The target is a PqqD family protein from a hydrothermal vent metagenome. Its site spans a set of strands, where hydrophobic side chains lie beside acidic ones, and the neighbouring helices.

Target sequence: MKDDTCMPMQKQGMISQLVDGEVLILNNQGAEVHQLNEVASLIWSYCDGAHSIDSIALLLLEKYAVSEMQAAKDTAQTVSQFKEKGLLESVDR

The binder is a nanobody, which starts as: QVQLVESGGGLVQAGGSLRLSCTASGRTSGLRSMAWFRQAPGKEREFLATVLFRKDITYYMDSVKGRFTISRDKGKNTVYLQMDSLKPEDTAVYYCTAFVGTPVSQIYWGQGTQVTVSS

Modelled complex:
Amino acid sequence: MKDDTCMPMQKQGMISQLVDGEVLILNNQGAEVHQLNEVASLIWSYCDGAHSIDSIALLLLEKYAVSEMQAAKDTAQTVSQFKEKGLLESVDR
Amino acid sequence: QVQLVESGGGLVQAGGSLRLSCTASGRTSGLRSMAWFRQAPGKEREFLATVLFRKDITYYMDSVKGRFTISRDKGKNTVYLQMDSLKPEDTAVYYCTAFVGTPVSQIYWGQGTQVTVSS
Repeated sequence: MKDDTCMPMQKQGMISQLVDGEVLILNNQGAEVHQLNEVASLIWSYCDGAHSIDSIALLLLEKYAVSEMQAAKDTAQTVSQFKEKGLLESVDR
Repeated sequence: QVQLVESGGGLVQAGGSLRLSCTASGRTSGLRSMAWFRQAPGKEREFLATVLFRKDITYYMDSVKGRFTISRDKGKNTVYLQMDSLKPEDTAVYYCTAFVGTPVSQIYWGQGTQVTVSS
């Protein structure tokens, strides 16, 4: 059925290593590494299952001088990339 | 589109040293970091170390920390992996990678270079 996560959550078993303000995400099995820029790292930190994409976008406005439309677009695109890379928990039972 | 060419692999005795190099070419304008992975026969690929180009900050996995050193030539898109105190379990194909773009970087892989450590 449809795998649609309204409140993105980091997949269990991933290690997040902060290096110079940017997150490296490592698979616990050590086969994959993903590098995020600073904005993506901040969005990633809010992917705790308790923030909607819209809520995360509003939090970006508090830190970055961008429009509400740009924050929403950037957040949605970044979360979409997290999903495409398999970094988010699926909403399946 | 980034091309990576590794070199420096070979046969070495346990306790010895080897230096790998890797040069990135092509569309490198968004290059953010380069890293080394390895894959031993019958095992999964393993991340070893990376250098982030902004401030040349390095990060190492515990399995190689203190024995391996990643560095780069700022005048070229070239990274090195200095491997000291080599052990037979370091025998693997070593791969260079490049991380390009944002917000989540795309990874490009080299062809690999064989390192064989005899006991």

Numbering runs sequentially along each chain rather than by an antibody scheme. Every structure and outcome here is computed, not measured. Each round makes its substitutions in the best design so far and is compared with it.

## Round 1: CDR1

Tighter or looser binding after Arg32 to Asn? Looser, by prediction. The binder's arginine forms a salt bridge with target Glu22 and rests against target Asn37. Asparagine, probably too short to reach, loses both and only grazes target Gln35. We keep arginine.

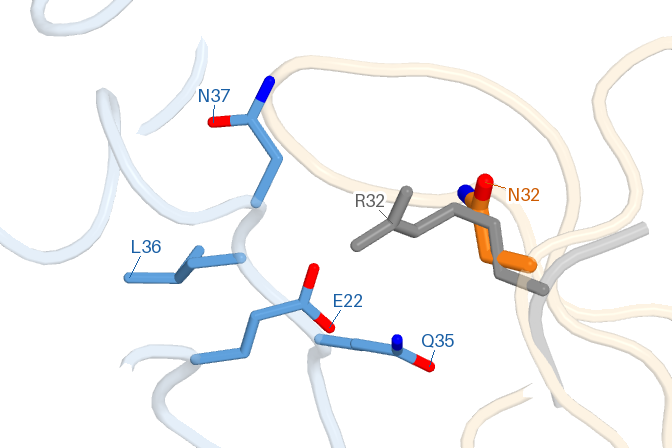
Arg32 to Asn, with the old side chain gray, the new one orange, and target Glu22, Gln35, Leu36 and Asn37 blue. Only one of the repeated predictions is pictured each time, with dashes for its possible hydrogen bonds; some don't hold up in repeat predictions, and the text doesn't count them.

## Round 2: CDR2

Is the Tyr59 to Ser variant worth synthesizing for tighter binding? No, it is predicted to bind far worse. The ring lies against target Gln17 and Val19, while serine reaches only Val19. Binder Arg45 also loses its hydrogen bond to the target's Ala31 backbone. The broad ring seems to matter, and it stays.

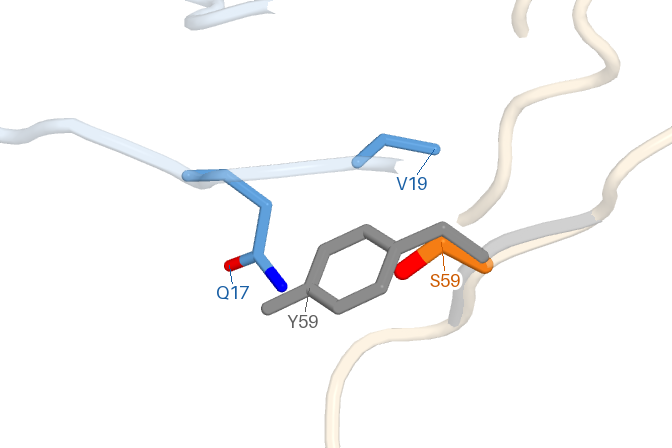
Tyr59 to Ser by target Gln17 and Val19, with the old binder laid onto the new pose.

## Round 3: CDR2

Is binding diminished in the Thr50 to Tyr variant? No, predicted binding is enhanced. Threonine hardly reaches target Leu24, whereas tyrosine settles against target Val19, Leu24 and Gln35, plausibly filling a gap over the strands. Gln35 gains hydrogen bonds from binder Arg32 and Ser105 and loses one from binder Ser33. We carry Tyr50 forward.

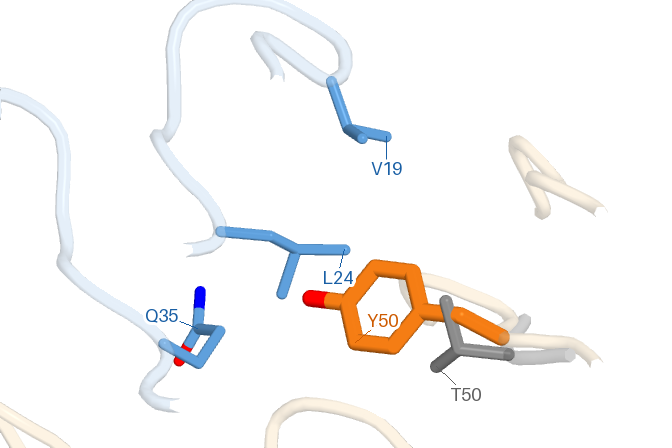
Thr50 to Tyr beside target Val19, Leu24 and Gln35.

## Round 4: CDR1 and CDR2

Might Arg32 to Ile, Tyr50 to Pro and Tyr59 to Trp make a weaker binder? Yes, far weaker in the prediction, with no reliable placement on the target. All three original residues make contacts. Proline could distort the binder's strand, but we cannot single it out, and we keep none of these.

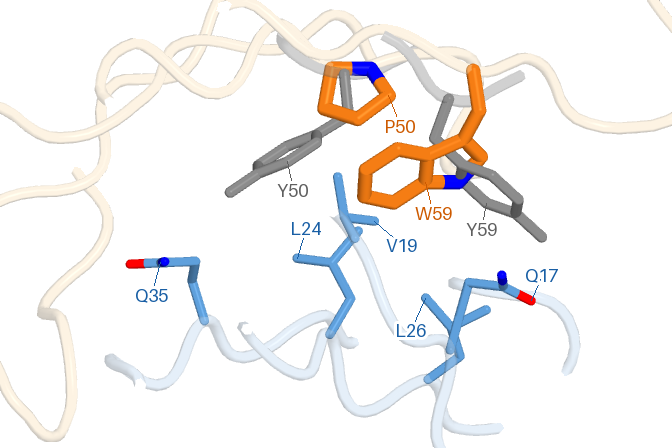
Tyr59 to Trp and Tyr50 to Pro, laid onto the earlier pose, near target Gln17, Val19, Leu24, Leu26 and Gln35.

## Round 5: CDR3

Assume we introduce Phe99 to Gly and Thr102 to Asp: is binding predicted to drop? Yes, it is. Phenylalanine covers target Val33 and Gln35, but glycine only skims Gln35. Aspartate meets target Asn37 as threonine does. The missing ring is a plausible cause, though not an isolated one. We discard the pair.

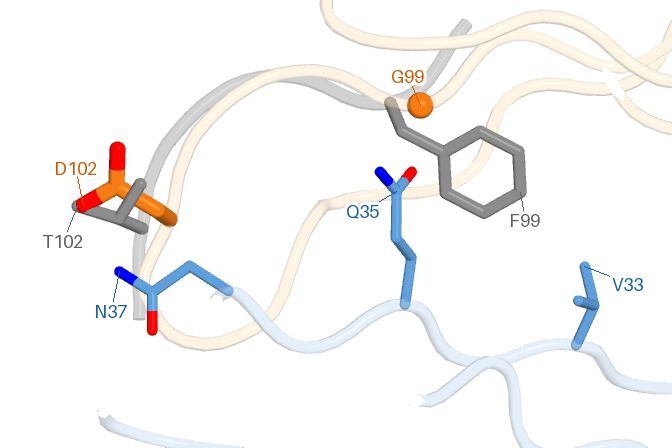
Phe99 to Gly and Thr102 to Asp with target Val33, Gln35 and Asn37.

## Round 6: CDR2 and CDR3

After Tyr50 to Gln and Ser105 to Asp, tighter or looser? Much looser, as modelled. Glutamine trades the ring's packing for a hydrogen bond to target Gln35. Aspartate keeps serine's backbone pairing with Gln35 but loses its additional hydrogen bond. Either loss could contribute, and neither substitution stays.

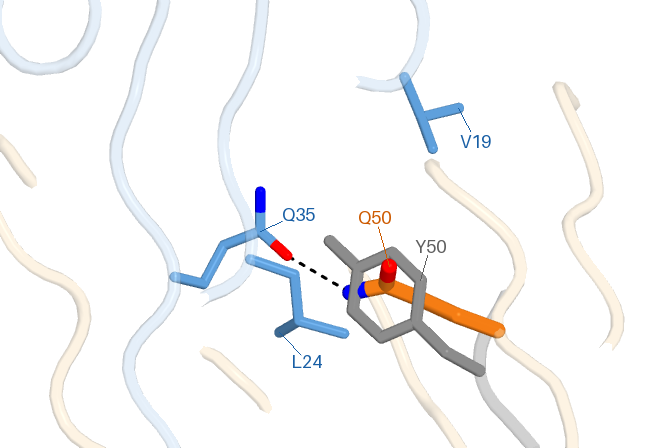
Tyr50 to Gln beside target Val19, Leu24 and Gln35.

## Round 7: CDR3

Would Val104 to Arg be worth making for a tighter grip? No, expect far worse binding. Valine nestles among target Leu36, Gln81, Phe82 and Lys85, while the arginine variant finds no convincing pose. A long, positive side chain probably fits poorly in a partly hydrophobic pocket edged by lysine. Valine remains.

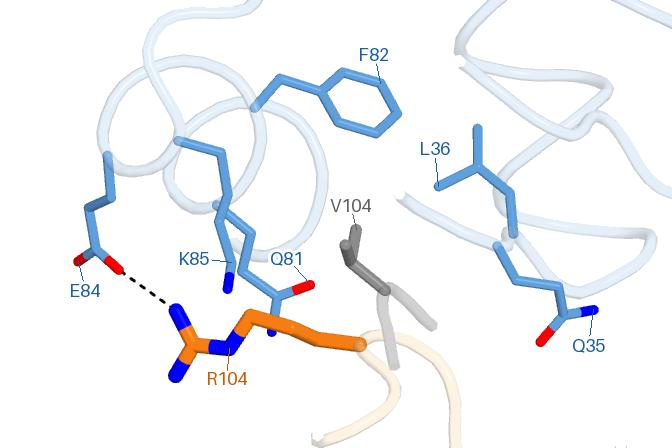
Val104 to Arg among target Leu36, Gln81, Phe82 and Lys85.

## Round 8: CDR2

Does Leu52 to Glu diminish binding? Yes, according to the prediction. Leucine leans on target Val19 and Glu22. Glutamate instead brings negative charge close to target Asp20, which suggests repulsion, and binder Tyr50 and Tyr59 both lose contact with Val19. We keep leucine.

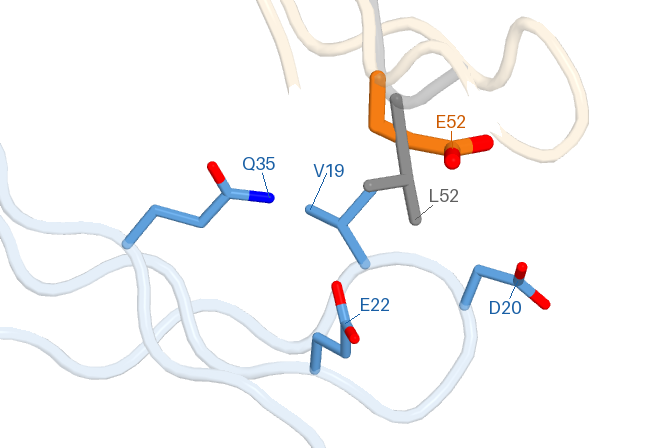
Leu52 to Glu near target Val19, Asp20, Glu22 and Gln35.

## Round 9: CDR1 and CDR2

Can you tell whether Arg32 to Leu, Tyr50 to Pro and Leu52 to Tyr weaken the binder? They do, greatly, by computation. No dependable pose replaces the old contacts around target Val19, Glu22 and Gln35. Proline at 50 is again a suspect, but again has company. We drop all three.

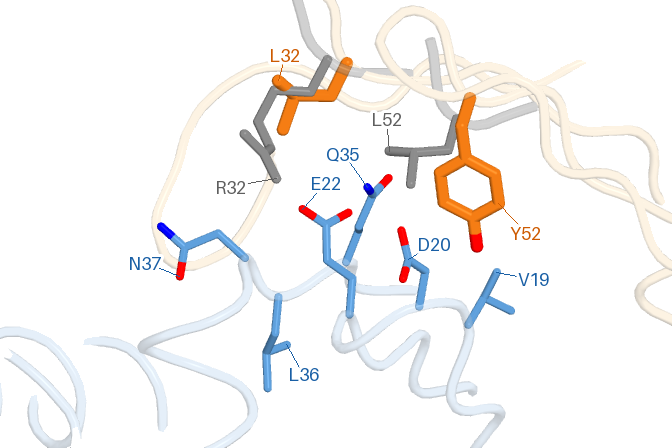
Leu52 to Tyr and Arg32 to Leu with target Val19, Asp20, Glu22, Gln35 and Asn37.

## Round 10: CDR2

Suppose we make Leu52 to Gly and Tyr59 to Phe: does predicted binding fall? No, it stays about level. Glycine gives up leucine's contacts with target Val19 and Glu22, while phenylalanine still covers target Gln17 and Val19. Both the leucine side chain and the tyrosine hydroxyl seem dispensable in this pairing. The best design so far stands.

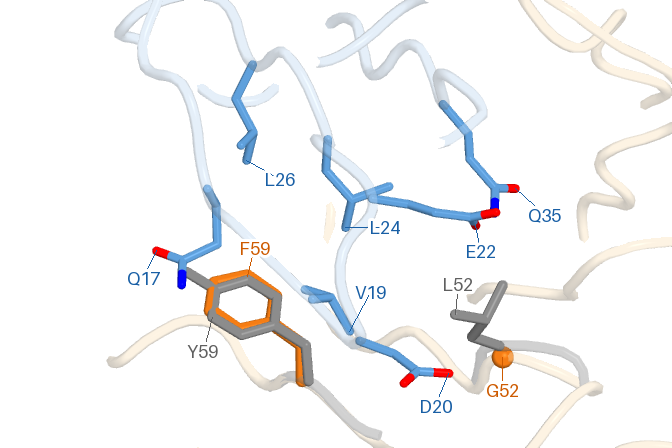
Tyr59 to Phe and Leu52 to Gly near target Gln17, Val19, Asp20 and Glu22.

## Round 11: CDR3

Tighter or looser with Ser105 to Gln? Far looser, the model predicts. Backbone pairing with target Gln35 survives, but serine's extra hydrogen bond goes, as does the salt bridge from binder Arg54 to target Glu22. With the backbones so close, a larger side chain may unsettle the fit. Serine stays.

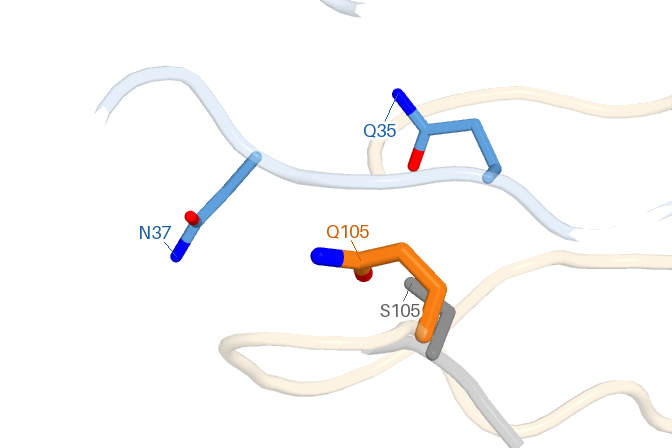
Ser105 to Gln beside target Gln35 and Asn37.

## Round 12: CDR2 and CDR3

Is a variant with Ile57 to Ser and Pro103 to Phe worth synthesizing? Likely yes, since predicted binding improves. Proline touches target Thr78 and Gln81. Phenylalanine spreads across target Val39, Asp74, Gln77 and Thr78, keeping the backbone bond to target Asn37. Serine largely gives up isoleucine's contact with target Val19 and Asp20. Wider coverage of the helices may explain the gain, though the substitutions come together. We carry both forward.

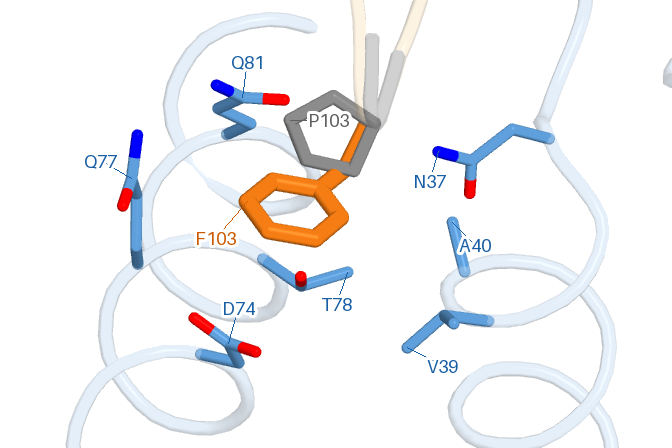
Pro103 to Phe with target Asn37, Val39, Asp74, Gln77, Thr78 and Gln81.

## Round 13: CDR1 and CDR2

With Ser33 to Tyr, Tyr50 to Trp and Arg54 to Gly, is binding diminished? Yes, sharply in the prediction, and no trustworthy pose emerges. Glycine cannot replace arginine's salt bridges to target Asp20, Glu22 and Glu38, and two enlarged side chains may crowd target Gln35. We cannot separate these causes, and we keep none of the three.

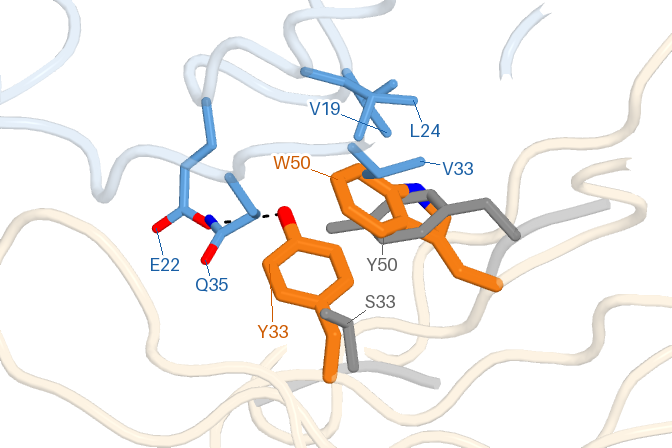
Tyr50 to Trp and Ser33 to Tyr near target Val19, Glu22, Leu24, Val33 and Gln35.

## Round 14: CDR1 and CDR3

Would you say Arg32 to Met, Ser33 to Gly and Thr102 to Lys make a weaker binder? Not weaker, just about equivalent as modelled. Methionine exchanges arginine's polar bonds for packing along target Gln35, Leu36 and Asn37. Glycine, like serine, only brushes Gln35, and lysine retains a hydrogen bond to Asn37, through the backbone. Gains and losses may cancel, and the set is not adopted.

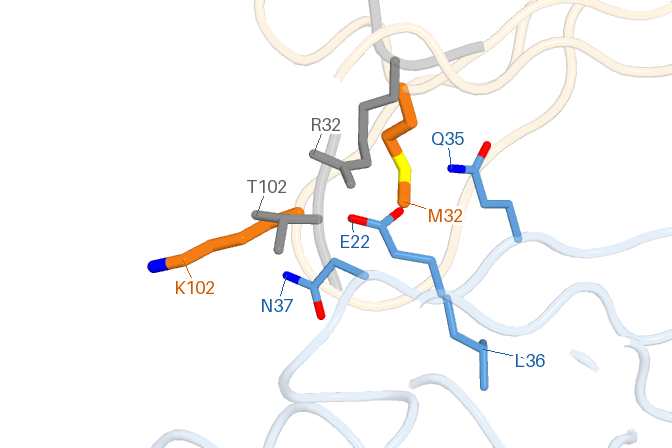
Arg32 to Met and Thr102 to Lys with target Glu22, Gln35, Leu36 and Asn37.

## Round 15: all three CDRs

Assume Arg32 to Met, Tyr50 to Thr and Ile107 to Thr: is binding predicted to drop? No, it is predicted to rise. Methionine again forgoes the salt bridge and lies along target Gln35, Leu36 and Asn37. Thr50 surrenders the ring's packing, while binder Ser33 and Ser57 gain hydrogen bonds to target Gln35 and Asp20, respectively. Position 107 scarcely meets target Val33 either way.

Tyrosine beats threonine in round 3, so its value may depend on its neighbours; the contacts do not fully explain this gain. All three substitutions go forward.

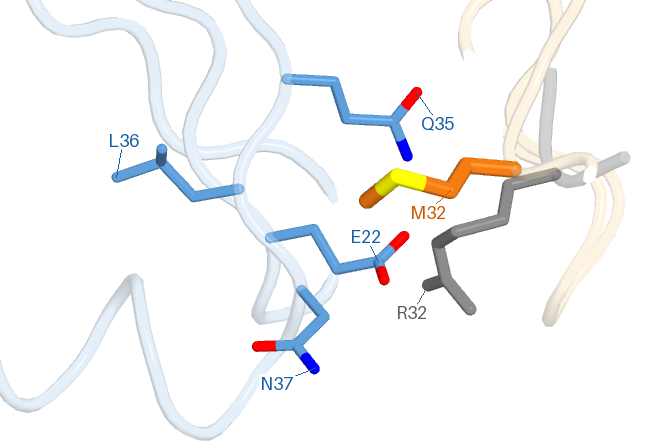
Arg32 to Met beside target Glu22, Gln35, Leu36 and Asn37.

## Round 16: CDR3

Does Phe103 to Leu leave binding tighter or looser? Looser, by prediction. Leucine keeps the backbone bond to target Asn37 and touches target Ala40, Gln77 and Gln81, but loses Val39, Asp74 and Thr78. This lone substitution suggests that the ring's breadth matters against the helices. Phenylalanine stays.

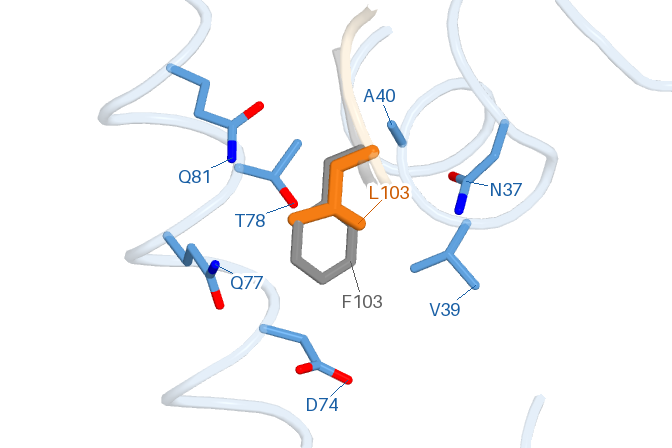
Phe103 to Leu among target Val39, Ala40, Asp74, Gln77, Thr78 and Gln81.

## Round 17: CDR1 and CDR3

Should we synthesize Met32 to Glu, Phe99 to Gln and Phe103 to Asn together? No, expected binding is far worse. Glutamate sits near the like charge of target Glu22. Asparagine swaps broad helix packing for hydrogen bonds to target Asn37 and Thr78, while glutamine still meets target Val33. Repulsion and lost packing could both contribute, and we leave the set behind.

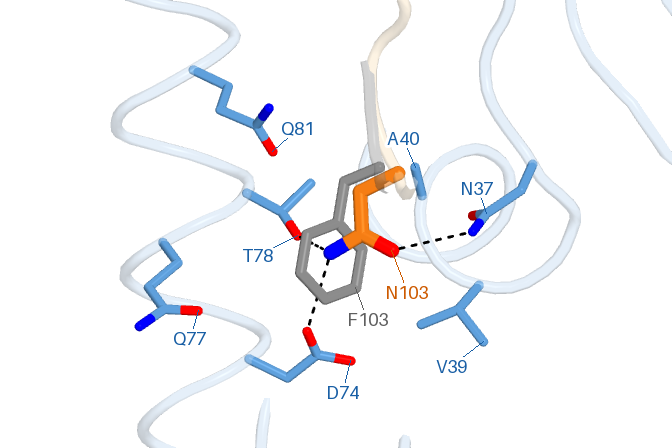
Phe103 to Asn with target Asn37, Val39, Asp74, Gln77, Thr78 and Gln81.

## Round 18: CDR2 and CDR3

Do Thr50 to Leu, Phe99 to Trp and Ser105 to Met diminish binding? Yes, predicted binding falls steeply. Each adds packing, on target Leu24, Gln35 and Asn37 respectively. Yet serine's extra hydrogen bond to the Gln35 backbone disappears, and binder Met32 loses its contacts. The combined bulk may crowd this region, and none of it is kept.

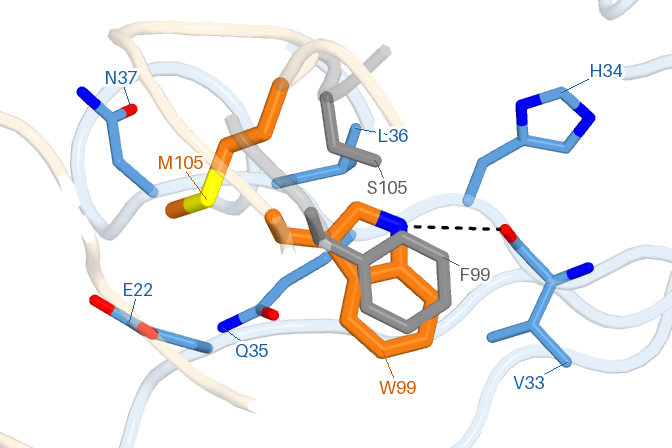
Ser105 to Met and Phe99 to Trp near target Val33, Gln35, Leu36 and Asn37.

## Round 19: CDR3

Imagine Val104 to His: is binding predicted to drop? Yes, a long way. Histidine touches only target Gln81, losing valine's hold on target Leu36 and Phe82, and binder Phe103 loses its backbone bond to target Asn37. Like arginine, histidine seems too large and polar for this pocket. We keep valine.

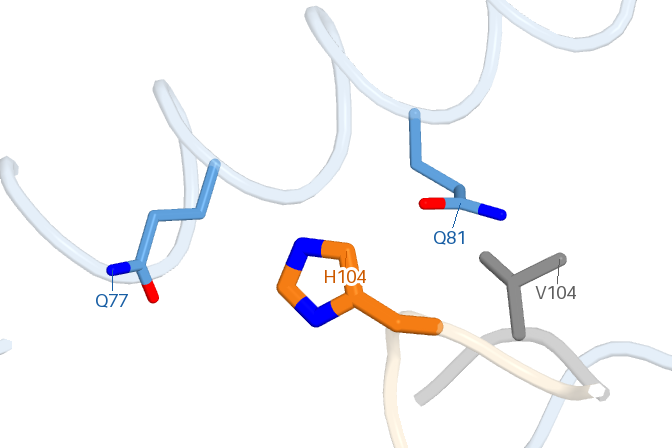
Val104 to His by target Gln77 and Gln81, with the old binder laid onto the new pose.

## What does this target want?

The best design overall carries Arg32 to Met, Ile57 to Ser, Pro103 to Phe and Ile107 to Thr, and is predicted to bind far better than the start.

Its sequence: QVQLVESGGGLVQAGGSLRLSCTASGRTSGLMSMAWFRQAPGKEREFLATVLFRKDSTYYMDSVKGRFTISRDKGKNTVYLQMDSLKPEDTAVYYCTAFVGTFVSQTYWGQGTQVTVSS

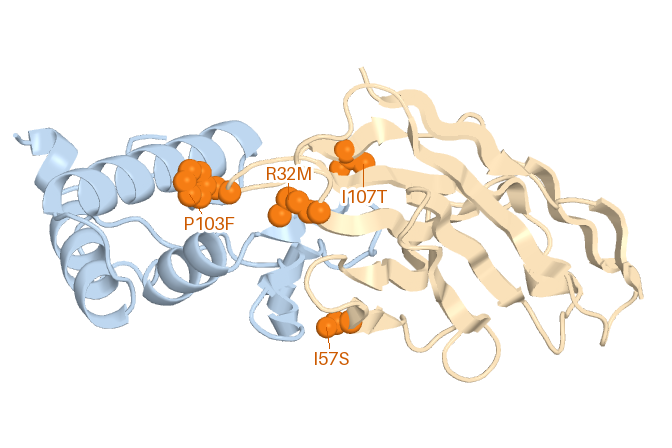
The whole final complex, with the target pale blue, the binder pale orange and side chains that differ from the start as orange spheres.

The predictions favor a CDR3 whose backbone pairs with target Gln35 and Asn37. On the binder, they prefer a broad aromatic ring at 103 against the helices, compact hydrophobic valine at 104, and small, hydrogen-bonding serine at 105. Phe99 over target Val33 also looks worth keeping, though it is never changed alone.

Elsewhere on the binder, they favor a ring at 59 over target Gln17 and Val19, and a long side chain at 32, either arginine or methionine. Binder Arg54 suits acidic target Glu38, while the choice at 50 appears to depend on context.

They argue against negative charge near target Asp20 and Glu22, larger side chains at binder positions 104 and 105, and, less certainly, proline at 50. Added contacts seem to help little when they disturb the close fit around target Gln35.